# Changes to an antibody Fv against a GFA family protein

The target was a GFA family protein from Paracoccaceae: MTDTGCSGGCPCGGVAFEGALESTRVVACHCGQCRASSGHFWASAGLREVRISGETLRWHRSSPGHERGFCGHCGAFLFWRPVGAARVAVSAAAVTSGPALRLDRHIFTADKGAYYEITDPLPCFEGDDTAPGATPWYPAPSSA

The starting Fv, numbered sequentially along each chain: VH: EVTLKESGPALVKPTQTLTLTCTFSGFSRSASKESFGWIRQPPGKALEWLANIYQYDYKSYNPSLKNRLTISKDTSKNQVVLTMTNMDPVDTATYYCARIHFHAFDVWGQGTMVTVSS VL: DIQMTQSPSSLSASVGDRVTITCLASEDIKDILAWYQQKPGKAPKLLIYAVDRLQSGVPSRFSGSGSGTDYTLTISSLQPEDFATYYCQQHIYGLITFGGGTKVEIK

Predicted complex (target, then binder):
Amino acid sequence: MTDTGCSGGCPCGGVAFEGALESTRVVACHCGQCRASSGHFWASAGLREVRISGETLRWHRSSPGHERGFCGHCGAFLFWRPVGAARVAVSAAAVTSGPALRLDRHIFTADKGAYYEITDPLPCFEGDDTAPGATPWYPAPSSA
Amino acid sequence: EVTLKESGPALVKPTQTLTLTCTFSGFSRSASKESFGWIRQPPGKALEWLANIYQYDYKSYNPSLKNRLTISKDTSKNQVVLTMTNMDPVDTATYYCARIHFHAFDVWGQGTMVTVSS
Amino acid sequence: DIQMTQSPSSLSASVGDRVTITCLASEDIKDILAWYQQKPGKAPKLLIYAVDRLQSGVPSRFSGSGSGTDYTLTISSLQPEDFATYYCQQHIYGLITFGGGTKVEIK
């Protein structure tokens, strides 16, 4: 049972968001783009019914199908989403109001940086998120 | 629930420095993540924004008052502090602190009246 | 500096009337606009943020609209408790500007 309303933003206040948490369970992504963008594994929560506002918001097309949102003033990396998706992954650290978030699992651990160890007892997935209750990031294919 | 309370002197003499403290409570997250502002209102006049402090001590100031204002956050005491130098009778006002969510002030303190007089 | 010109500066209206207050920004404020209600002797209270989002606990007779530089607060059926001063506020480039206020008197 999710108490879903949350809000937050970047450190300088230039970008703000609010929305409904899909879960309070945070996912740590160890993939190369997430590590390069955040400086470590990137801890995120899924957010639906999102409203994002601020003149400093910038989107970088990090691959043909995905974009990463950040604040152009303070540099904070805030969002990831498939292009056209109604939902976003938001940096767990950027959530400042709402239910308490907890780290739940590690994904893409096959791409983990060599400079650290995962020392918590949480589940590790070598690839994409296959945890029970994970919300798909892509809609089911339409019939052709 | 988040609550805010302003405190400071009710009377200040011209040229003195005003220090106002806003004490906040009722939140479960790190105080360093909370964002706040100070707003004043001279008797019978409109609201005037003074300063904001955002997450991790990012700050902004009303440009017309920037040289007179300092805002800080003391997370160990759950306080936001405003300092305003060289007070003048025109600075007589009610001073409010407020929390910032989604670019707006969603929770306000009750305000504290500051009179600047000889 | 972005200036916010609020009009009218005051108005009188009867209970049940539709009241419209406007706020004109000196430049595009990217829909970063809020409205506040203030009763005499009290702190302001947030009514609407992000142009059209009602703050929790605010009656549905209040609504906001607009974009770019032109913004409007509407009270669809004025009630006796709506006697107050109303302020708009922008928050772009890390700076805040309030409008000059609109005093609404019931009559």
């Amino acid at each position: 049972m999710t108490d879903t309303g949350c809000s937050g933003g970047c450190p300088c206040g230039g970008v703000a968001f609010e929305g409904a948490l899909e879960s309070t369970r945070v996912v740590a992504c160890h993939c190369g783009q997430c590590r390069a963008s955040s400086g470590h594994f990137w801890a995120s929560a899924g957010l639906r019914e999102v409203r994002i506002s601020g003149e400093t918001l910038r989107w970088h097309r990090s691959s043909p199908g995905h974009e990463r949102g950040f604040c152009g003033h303070c540099g904070a990396f805030l969002f990831w989403r498939p292009v056209g998706a109604a939902r976003v992954a938001v940096s767990a650290a950027a959530v400042t109001s709402g239910p308490a978030l907890r780290l739940d699992r590690h994904i893409f651990t096959a791409d983990k940086g060599a400079y650290y160890e995962i020392t918590d007892p949480l589940p590790c997935f070598e690839g994409d998120d296959t945890a029970p209750g994970a919300t798909p990031w892509y809609p089911a294919p339409s019939s052709a | 629930e988040v609550t805010l309370k302003e405190s400071g002197p009710a009377l200040v003499k011209p040229t003195q420095t005003l220090t106002l403290t806003c004490t906040f409570s009722g939140f479960s997250r790190s105080a360093s993540k909370e964002s706040f502002g100070w707003i004043r209102q001279p008797p019978g006049k409109a609201l005037e924004w003074l300063a904001n402090i955002y997450q991790y001590d990012y700050k902004s100031y009303n440009p017309s008052l920037k040289n007179r204002l300092t805002i800080s956050k003391d997370t160990s005491k759950n306080q936001v502090v405003l300092t305003m130098t060289n007070m003048d009778p025109v600075d007589t006002a009610t001073y409010y602190c407020a929390r910032i969510h989604f670019h707006a002030f969603d929770v306000w303190g009750q305000g504290t009246m500051v009179t600047v007089s000889s | 500096d972005i200036q916010m010109t609020q009009s009218p500066s005051s108005l009188s209206a009867s209970v049940g009337d539709r009241v419209t207050i406007t706020c004109l920004a000196s430049e595009d404020i990217k829909d970063i606009l809020a409205w506040y209600q203030q009763k005499p002797g009290k702190a302001p209270k947030l009514l609407i943020y992000a142009v059209d989002r009602l703050q929790s606990g605010v009656p549905s007779r209040f609504s906001g609209s607009g974009s770019g530089t032109d913004y409007t607060l509407t009270i669809s059926s004025l009630q006796p408790e709506d006697f107050a001063t109303y302020y708009c506020q922008q928050h772009i480039y890390g700076l805040i500007t309030f409008g000059g206020g609109t005093k609404v008197e019931i009559k």

All structures and outcomes here were computed predictions, untested by experiment.

## Heavy-chain glutamine 55 to isoleucine and histidine 103 to tyrosine

What these changes did to predicted binding was weaken it greatly. Gln55 in CDR-H2 had hydrogen-bonded to the backbone of target Gly9 and Cys10, and His103 in CDR-H3 to that of target Ser53. Isoleucine lacks a polar side chain and tyrosine is larger than histidine, but the variant could not be placed reliably, and neither could be blamed alone.

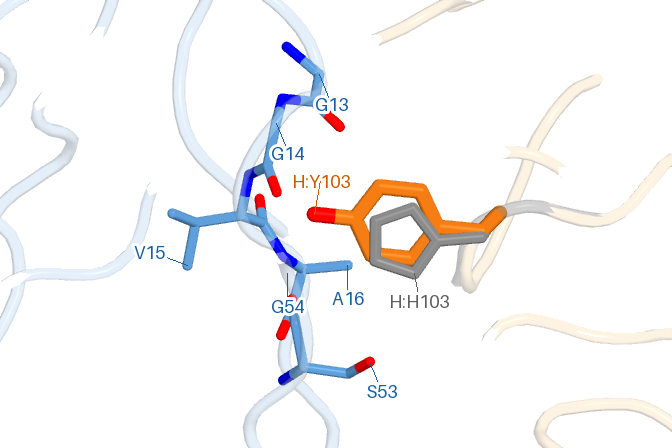
Heavy-chain histidine 103 (gray) to tyrosine (orange), overlaid on the parent pose, with target Ala16 and Ser53 in blue. Only one of the repeated predictions is pictured each time, with dashes for its possible hydrogen bonds; a bond that most other predictions lack is treated as absent in the text.

## Heavy-chain tyrosine 54 to methionine and glutamine 55 to phenylalanine

This variant showed about the same predicted binding and was not kept. Met54 retained contact with target Gly13 but lost Cys12. Phe55 gave up the hydrogen bonds and lay against target Gly9, Cys10, Pro11 and Thr96, so broader packing may have offset the loss.

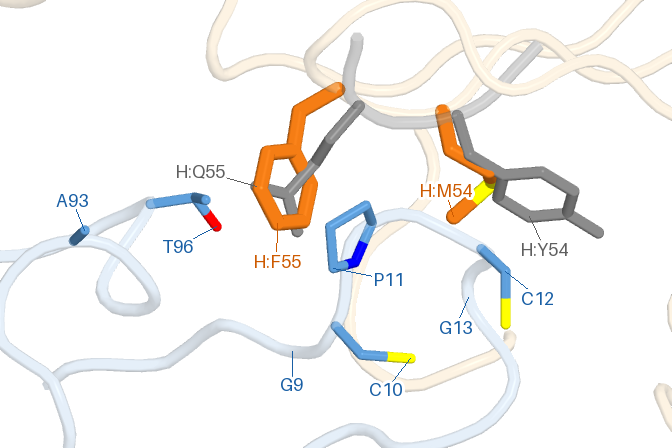
Heavy-chain tyrosine 54 to methionine and glutamine 55 to phenylalanine, with target Gly9 through Gly13 and Thr96.

## Light-chain isoleucine 32 to phenylalanine

In the modelled complex, the Phe32 variant bound far less favorably than the parent sequence. Ile32 in CDR-L1 had only grazed target Ser53, Gly54 and Glu55. No dependable pose emerged, perhaps because there was too little room for a ring.

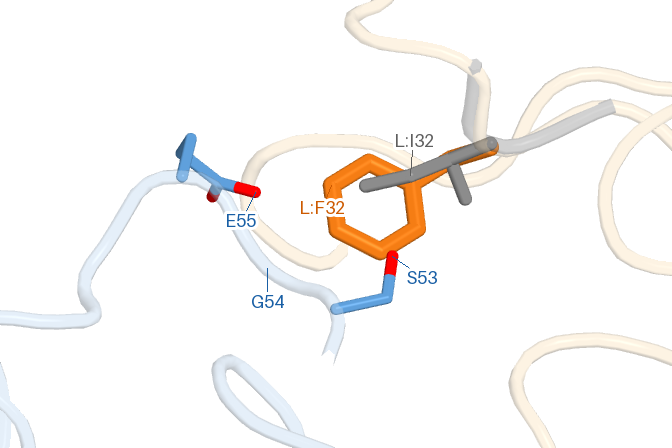
Light-chain isoleucine 32 to phenylalanine, overlaid on the parent pose beside target Ser53, Gly54 and Glu55.

## Light-chain glycine 94 to tyrosine

Carrying Tyr94, the binder improved in predicted binding and became the parent sequence. Glycine in this CDR-L3 position had scarcely reached target Glu55. Tyrosine rested against target Cys12, Gly14 and His73 and hydrogen-bonded to His73, apparently filling unused space.

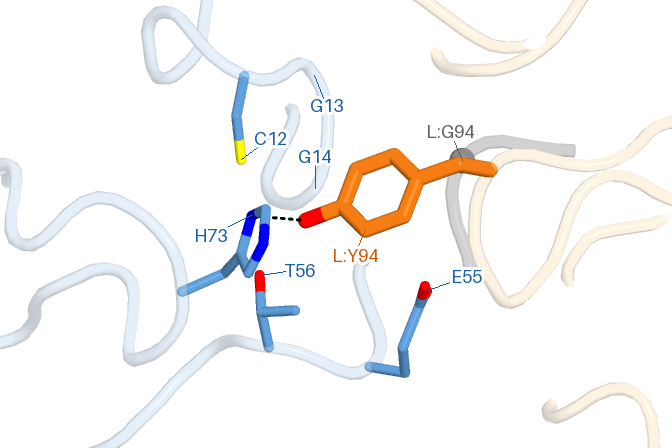
Light-chain glycine 94 to tyrosine, with target Cys12, Gly14 and His73.

## Heavy-chain glutamine 55 to leucine

Leucine here seemed to hurt predicted binding. It kept the packing and main-chain hydrogen bond with target Pro11 but lost the bonds to Gly9 and Cys10, while heavy-chain Lys33 lost its bond to target Ala93. Leucine probably offered neither the amide's polarity nor phenylalanine's breadth.

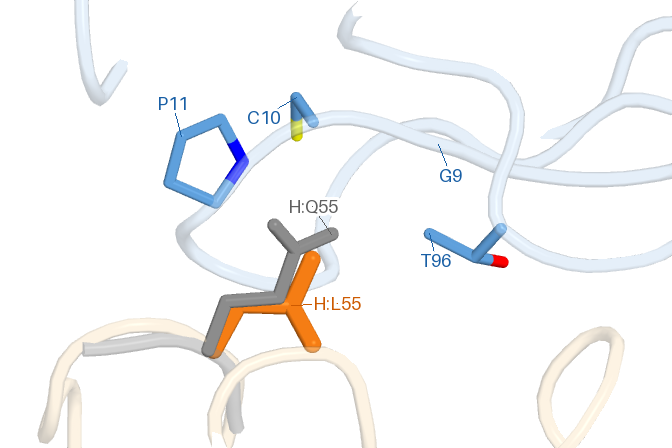
Heavy-chain glutamine 55 to leucine, with target Gly9, Cys10 and Pro11.

## Heavy-chain phenylalanine 102 to glutamine and light-chain arginine 53 to tyrosine

With these changes, the complex was predicted to be much less stable, and its geometry was uncertain. Phe102 in CDR-H3 had covered target strand residues Ala16, Phe17, Glu18, Arg51 and Ser53. Arg53 in CDR-L2 had formed a salt bridge with target Glu18. Losing either the ring or the charge could have been responsible.

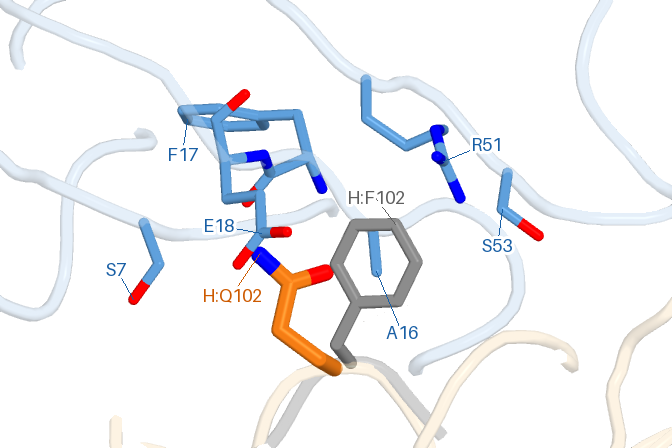
Heavy-chain phenylalanine 102 to glutamine, overlaid on the parent pose beside target Ala16, Phe17, Glu18 and Arg51.

## Heavy-chain tyrosine 54 to arginine and tyrosine 56 to arginine

The effect of these arginines was to weaken predicted binding. Arg54 gained a bond to the backbone of target Cys12 but left Gly13, and Arg56 lost the tyrosine's contact with target Pro11. Between them, heavy-chain Gln55 lost its hydrogen bonds, suggesting that the flexible, charged pair had unsettled CDR-H2.

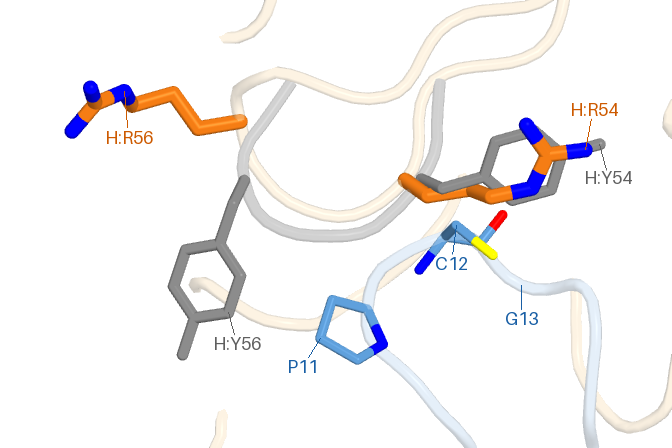
Heavy-chain tyrosines 54 and 56 to arginine, with target Pro11, Cys12 and Gly13.

## Light-chain arginine 53 to alanine and tyrosine 94 to phenylalanine

This variant showed far poorer predicted binding, with no trustworthy pose. Alanine removed the charge paired with target Glu18, and phenylalanine removed the hydroxyl that presumably bonded to target His73. Their costs could not be separated.

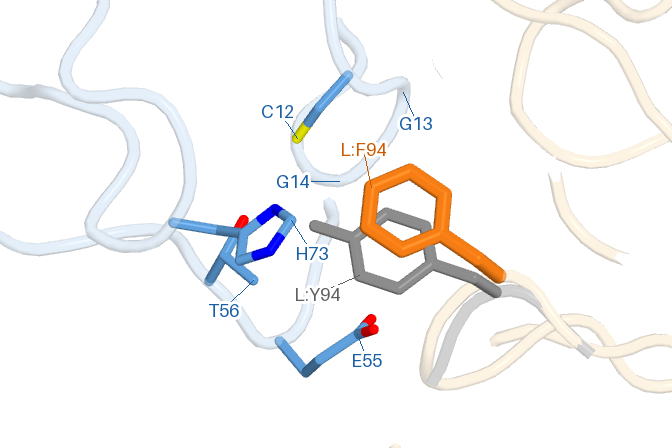
Light-chain tyrosine 94 to phenylalanine, overlaid on the parent pose beside target Cys12, Gly14 and His73.

## Heavy-chain glutamate 34 to leucine and histidine 101 to tyrosine

As modelled, this variant bound more favorably than the parent sequence and replaced it. His101 in CDR-H3 had merely brushed target Ser7, whereas the longer tyrosine packed against it and hydrogen-bonded to target Glu18. In CDR-H1, Glu34 had skimmed target Thr96, and Leu34 made no lasting contact. Tyr101 looked the likelier contributor, though it was never introduced alone.

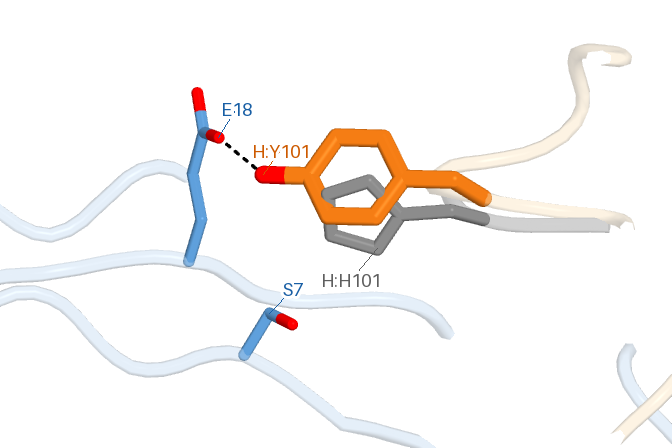
Heavy-chain histidine 101 to tyrosine, with target Ser7 and Glu18.

## Heavy-chain phenylalanine 102 to tyrosine

Carrying Tyr102, the binder was severely impaired in predicted binding and could not be positioned with confidence. Only a hydroxyl had been added, suggesting that phenylalanine's seat across target Ala16 through Glu18, Arg51 and Ser53 tolerated little extra length or polarity.

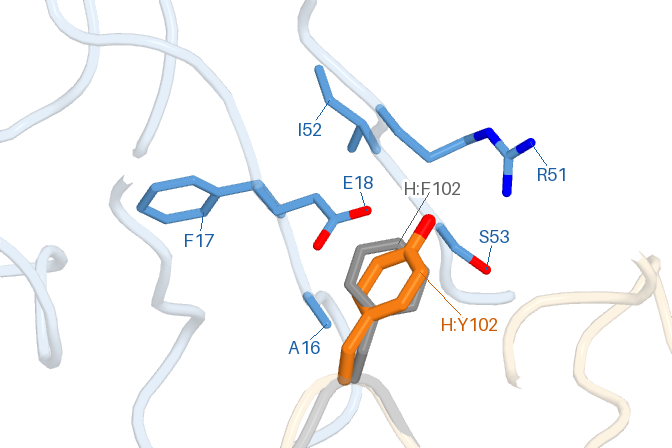
Heavy-chain phenylalanine 102 to tyrosine, overlaid on the parent pose beside target Phe17, Arg51, Ile52 and Ser53.

## Heavy-chain histidine 103 to methionine

Methionine here seemed to hurt predicted binding badly, leaving the pose unresolved. Histidine had packed against target Ala16 and Ser53 while bonding to the Ser53 backbone. Methionine's side chain cannot donate that bond. Given the earlier tyrosine variant, a compact polar ring probably mattered.

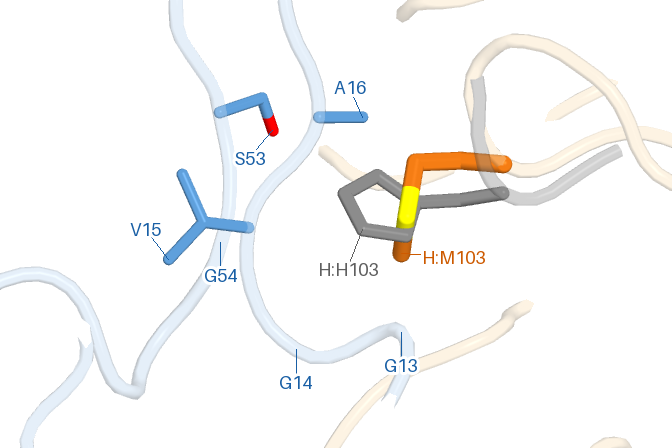
Heavy-chain histidine 103 to methionine, overlaid on the parent pose beside target Ala16 and Ser53.

## Heavy-chain arginine 29 to serine and tyrosine 58 to isoleucine

Once the binder acquired these changes, the complex was expected to be far less stable. Arg29 in CDR-H1 had touched target Thr96 and bonded to the Pro99 backbone, and Tyr58 in CDR-H2 had covered target Pro11, Cys12 and Cys74. The smaller replacements may have fallen short of these loops, but there was no reliable structure to check.

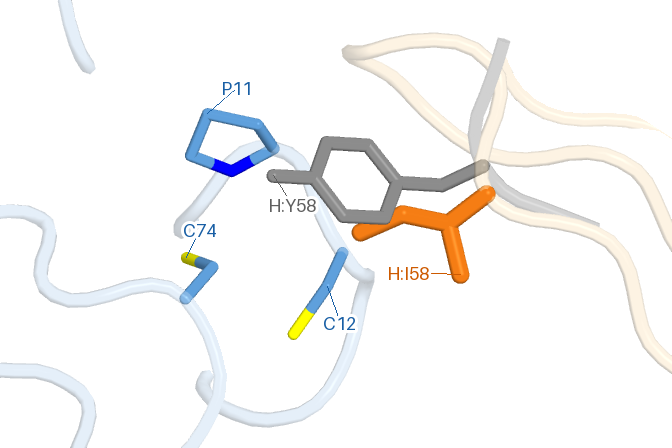
Heavy-chain tyrosine 58 to isoleucine, overlaid on the parent pose beside target Pro11, Cys12 and Cys74.

## Heavy-chain tyrosine 101 to isoleucine and light-chain arginine 53 to tyrosine

What this pair did was weaken predicted binding sharply, with no convincing pose. Ile101 could not reproduce tyrosine's hydrogen bond to target Glu18. In this parent sequence, Arg53 lay against the like-charged target Arg51 without bridging to Glu18, so a broken salt bridge was not an evident explanation.

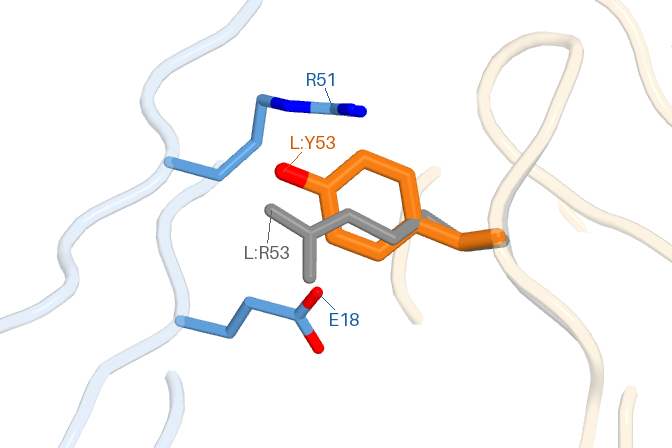
Light-chain arginine 53 to tyrosine, overlaid on the parent pose beside target Glu18 and Arg51.

## Heavy-chain arginine 29 to tyrosine and light-chain tyrosine 94 to asparagine

This variant showed better predicted binding, and both changes were carried forward. Tyr29 kept the bond to the target Pro99 backbone and extended the packing from Thr96 alone to Val95 through Gly98, a loop that may suit a flat ring. Asn94 traded tyrosine's packing for a bond to the target Cys12 backbone.

Heavy-chain Lys33 also gained a bond to target Val95, heavy-chain Tyr56 and Tyr58 left target Pro11, and Tyr58 exchanged target Cys74 for His73. Neither change could be credited alone.

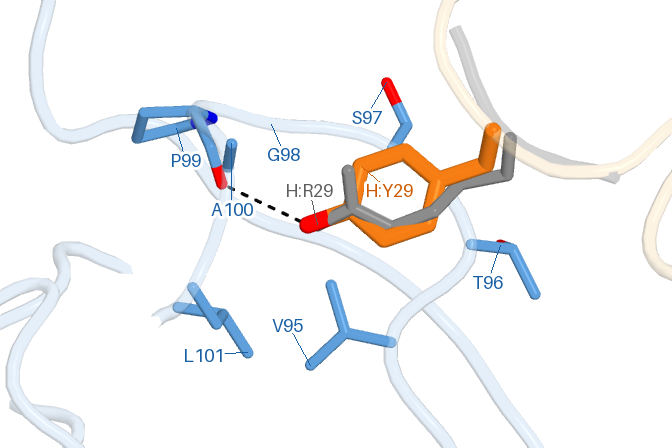
Heavy-chain arginine 29 to tyrosine, with target Val95 through Leu101.

## Light-chain tyrosine 93 to arginine and asparagine 94 to tyrosine

In the computed complex, this variant bound about as favorably as the parent sequence, which was retained. Arg93 in CDR-L3 lost the packing against target Glu55 but kept its main-chain bond there. Tyr94 regained its contacts with target Cys12, Gly14 and His73 in place of asparagine's bond, suggesting comparable ways to occupy that site.

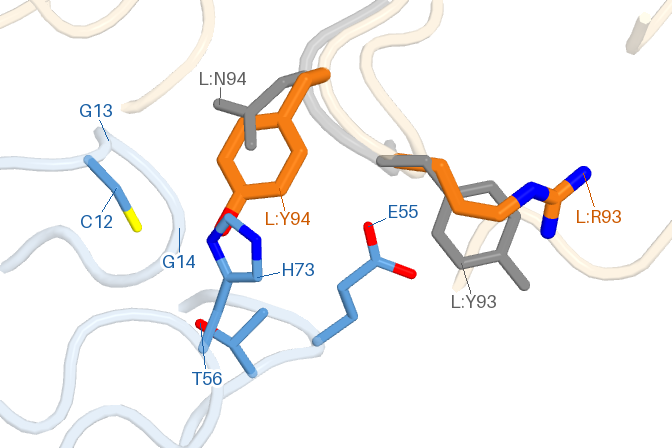
Light-chain tyrosine 93 to arginine and asparagine 94 to tyrosine, with target Cys12, Glu55 and His73.

## Light-chain tyrosine 93 to arginine

Carrying Arg93 alone, the binder was essentially unchanged in predicted binding, and the change was dropped. The main-chain bond to target Glu55 survived and no salt bridge appeared, so the lost ring packing seemed dispensable.

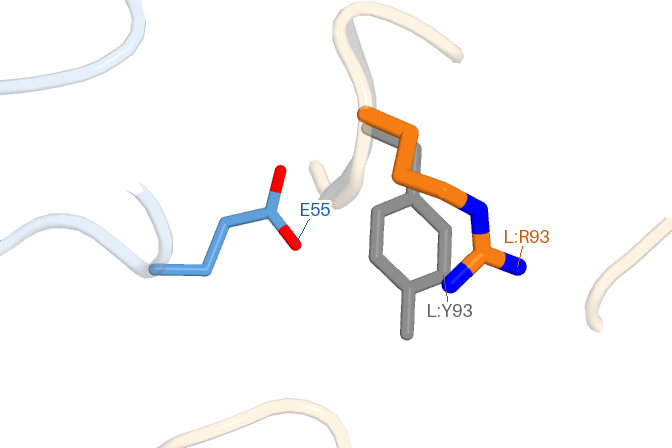
Light-chain tyrosine 93 to arginine, with target Glu55.

## Heavy-chain phenylalanine 105 to leucine and light-chain tyrosine 93 to arginine

This pair seemed neutral for predicted binding and was not adopted. Neither residue at CDR-H3 position 105 made sustained target contact, and Arg93 again held target Glu55 through its main chain. Light-chain Arg53 lost its packing against target Arg51 at no apparent cost.

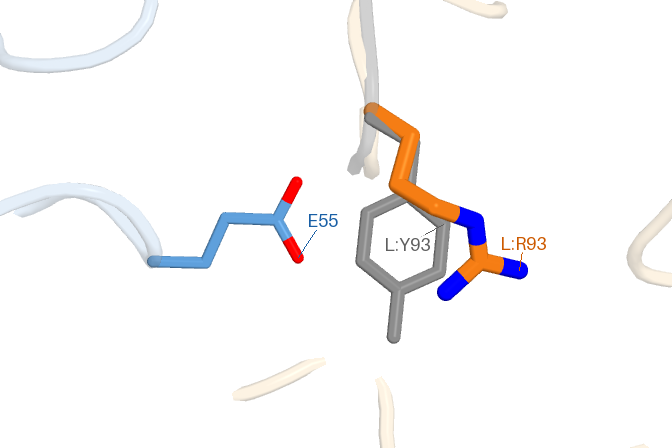
Light-chain tyrosine 93 to arginine, beside target Glu55.

## What the predictions favored

The best design combined heavy-chain Tyr29, Leu34 and Tyr101 with light-chain Asn94. It had a confidently modelled interface and was predicted to bind far better than the start.

Its sequence: VH: EVTLKESGPALVKPTQTLTLTCTFSGFSYSASKLSFGWIRQPPGKALEWLANIYQYDYKSYNPSLKNRLTISKDTSKNQVVLTMTNMDPVDTATYYCARIYFHAFDVWGQGTMVTVSS VL: DIQMTQSPSSLSASVGDRVTITCLASEDIKDILAWYQQKPGKAPKLLIYAVDRLQSGVPSRFSGSGSGTDYTLTISSLQPEDFATYYCQQHIYNLITFGGGTKVEIK

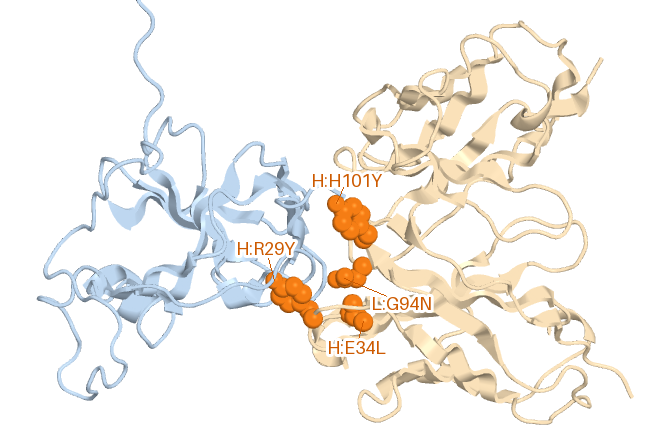
The final complex, with the target pale blue, the binder pale orange and side chains differing from the start as orange spheres.

Against the target's strands, the predictions favored a plain aromatic ring at heavy-chain 102 and a compact hydrogen-bonding histidine at 103, probably helped by Tyr101 reaching target Glu18. Light-chain Arg53 seemed worth keeping, although it was only replaced alongside other changes.

Along the target's loops, they favored side chains that packed broadly or bonded to backbone: tyrosine at heavy-chain 29, glutamine or possibly phenylalanine at heavy-chain 55, and asparagine or tyrosine over glycine at light-chain 94. Light-chain 93 appeared to act mainly through its main chain.

They disfavored tyrosine at heavy-chain 102, methionine at 103, leucine at 55, paired arginines at 54 and 56, and shortening 29 and 58 together, as well as phenylalanine at light-chain 32.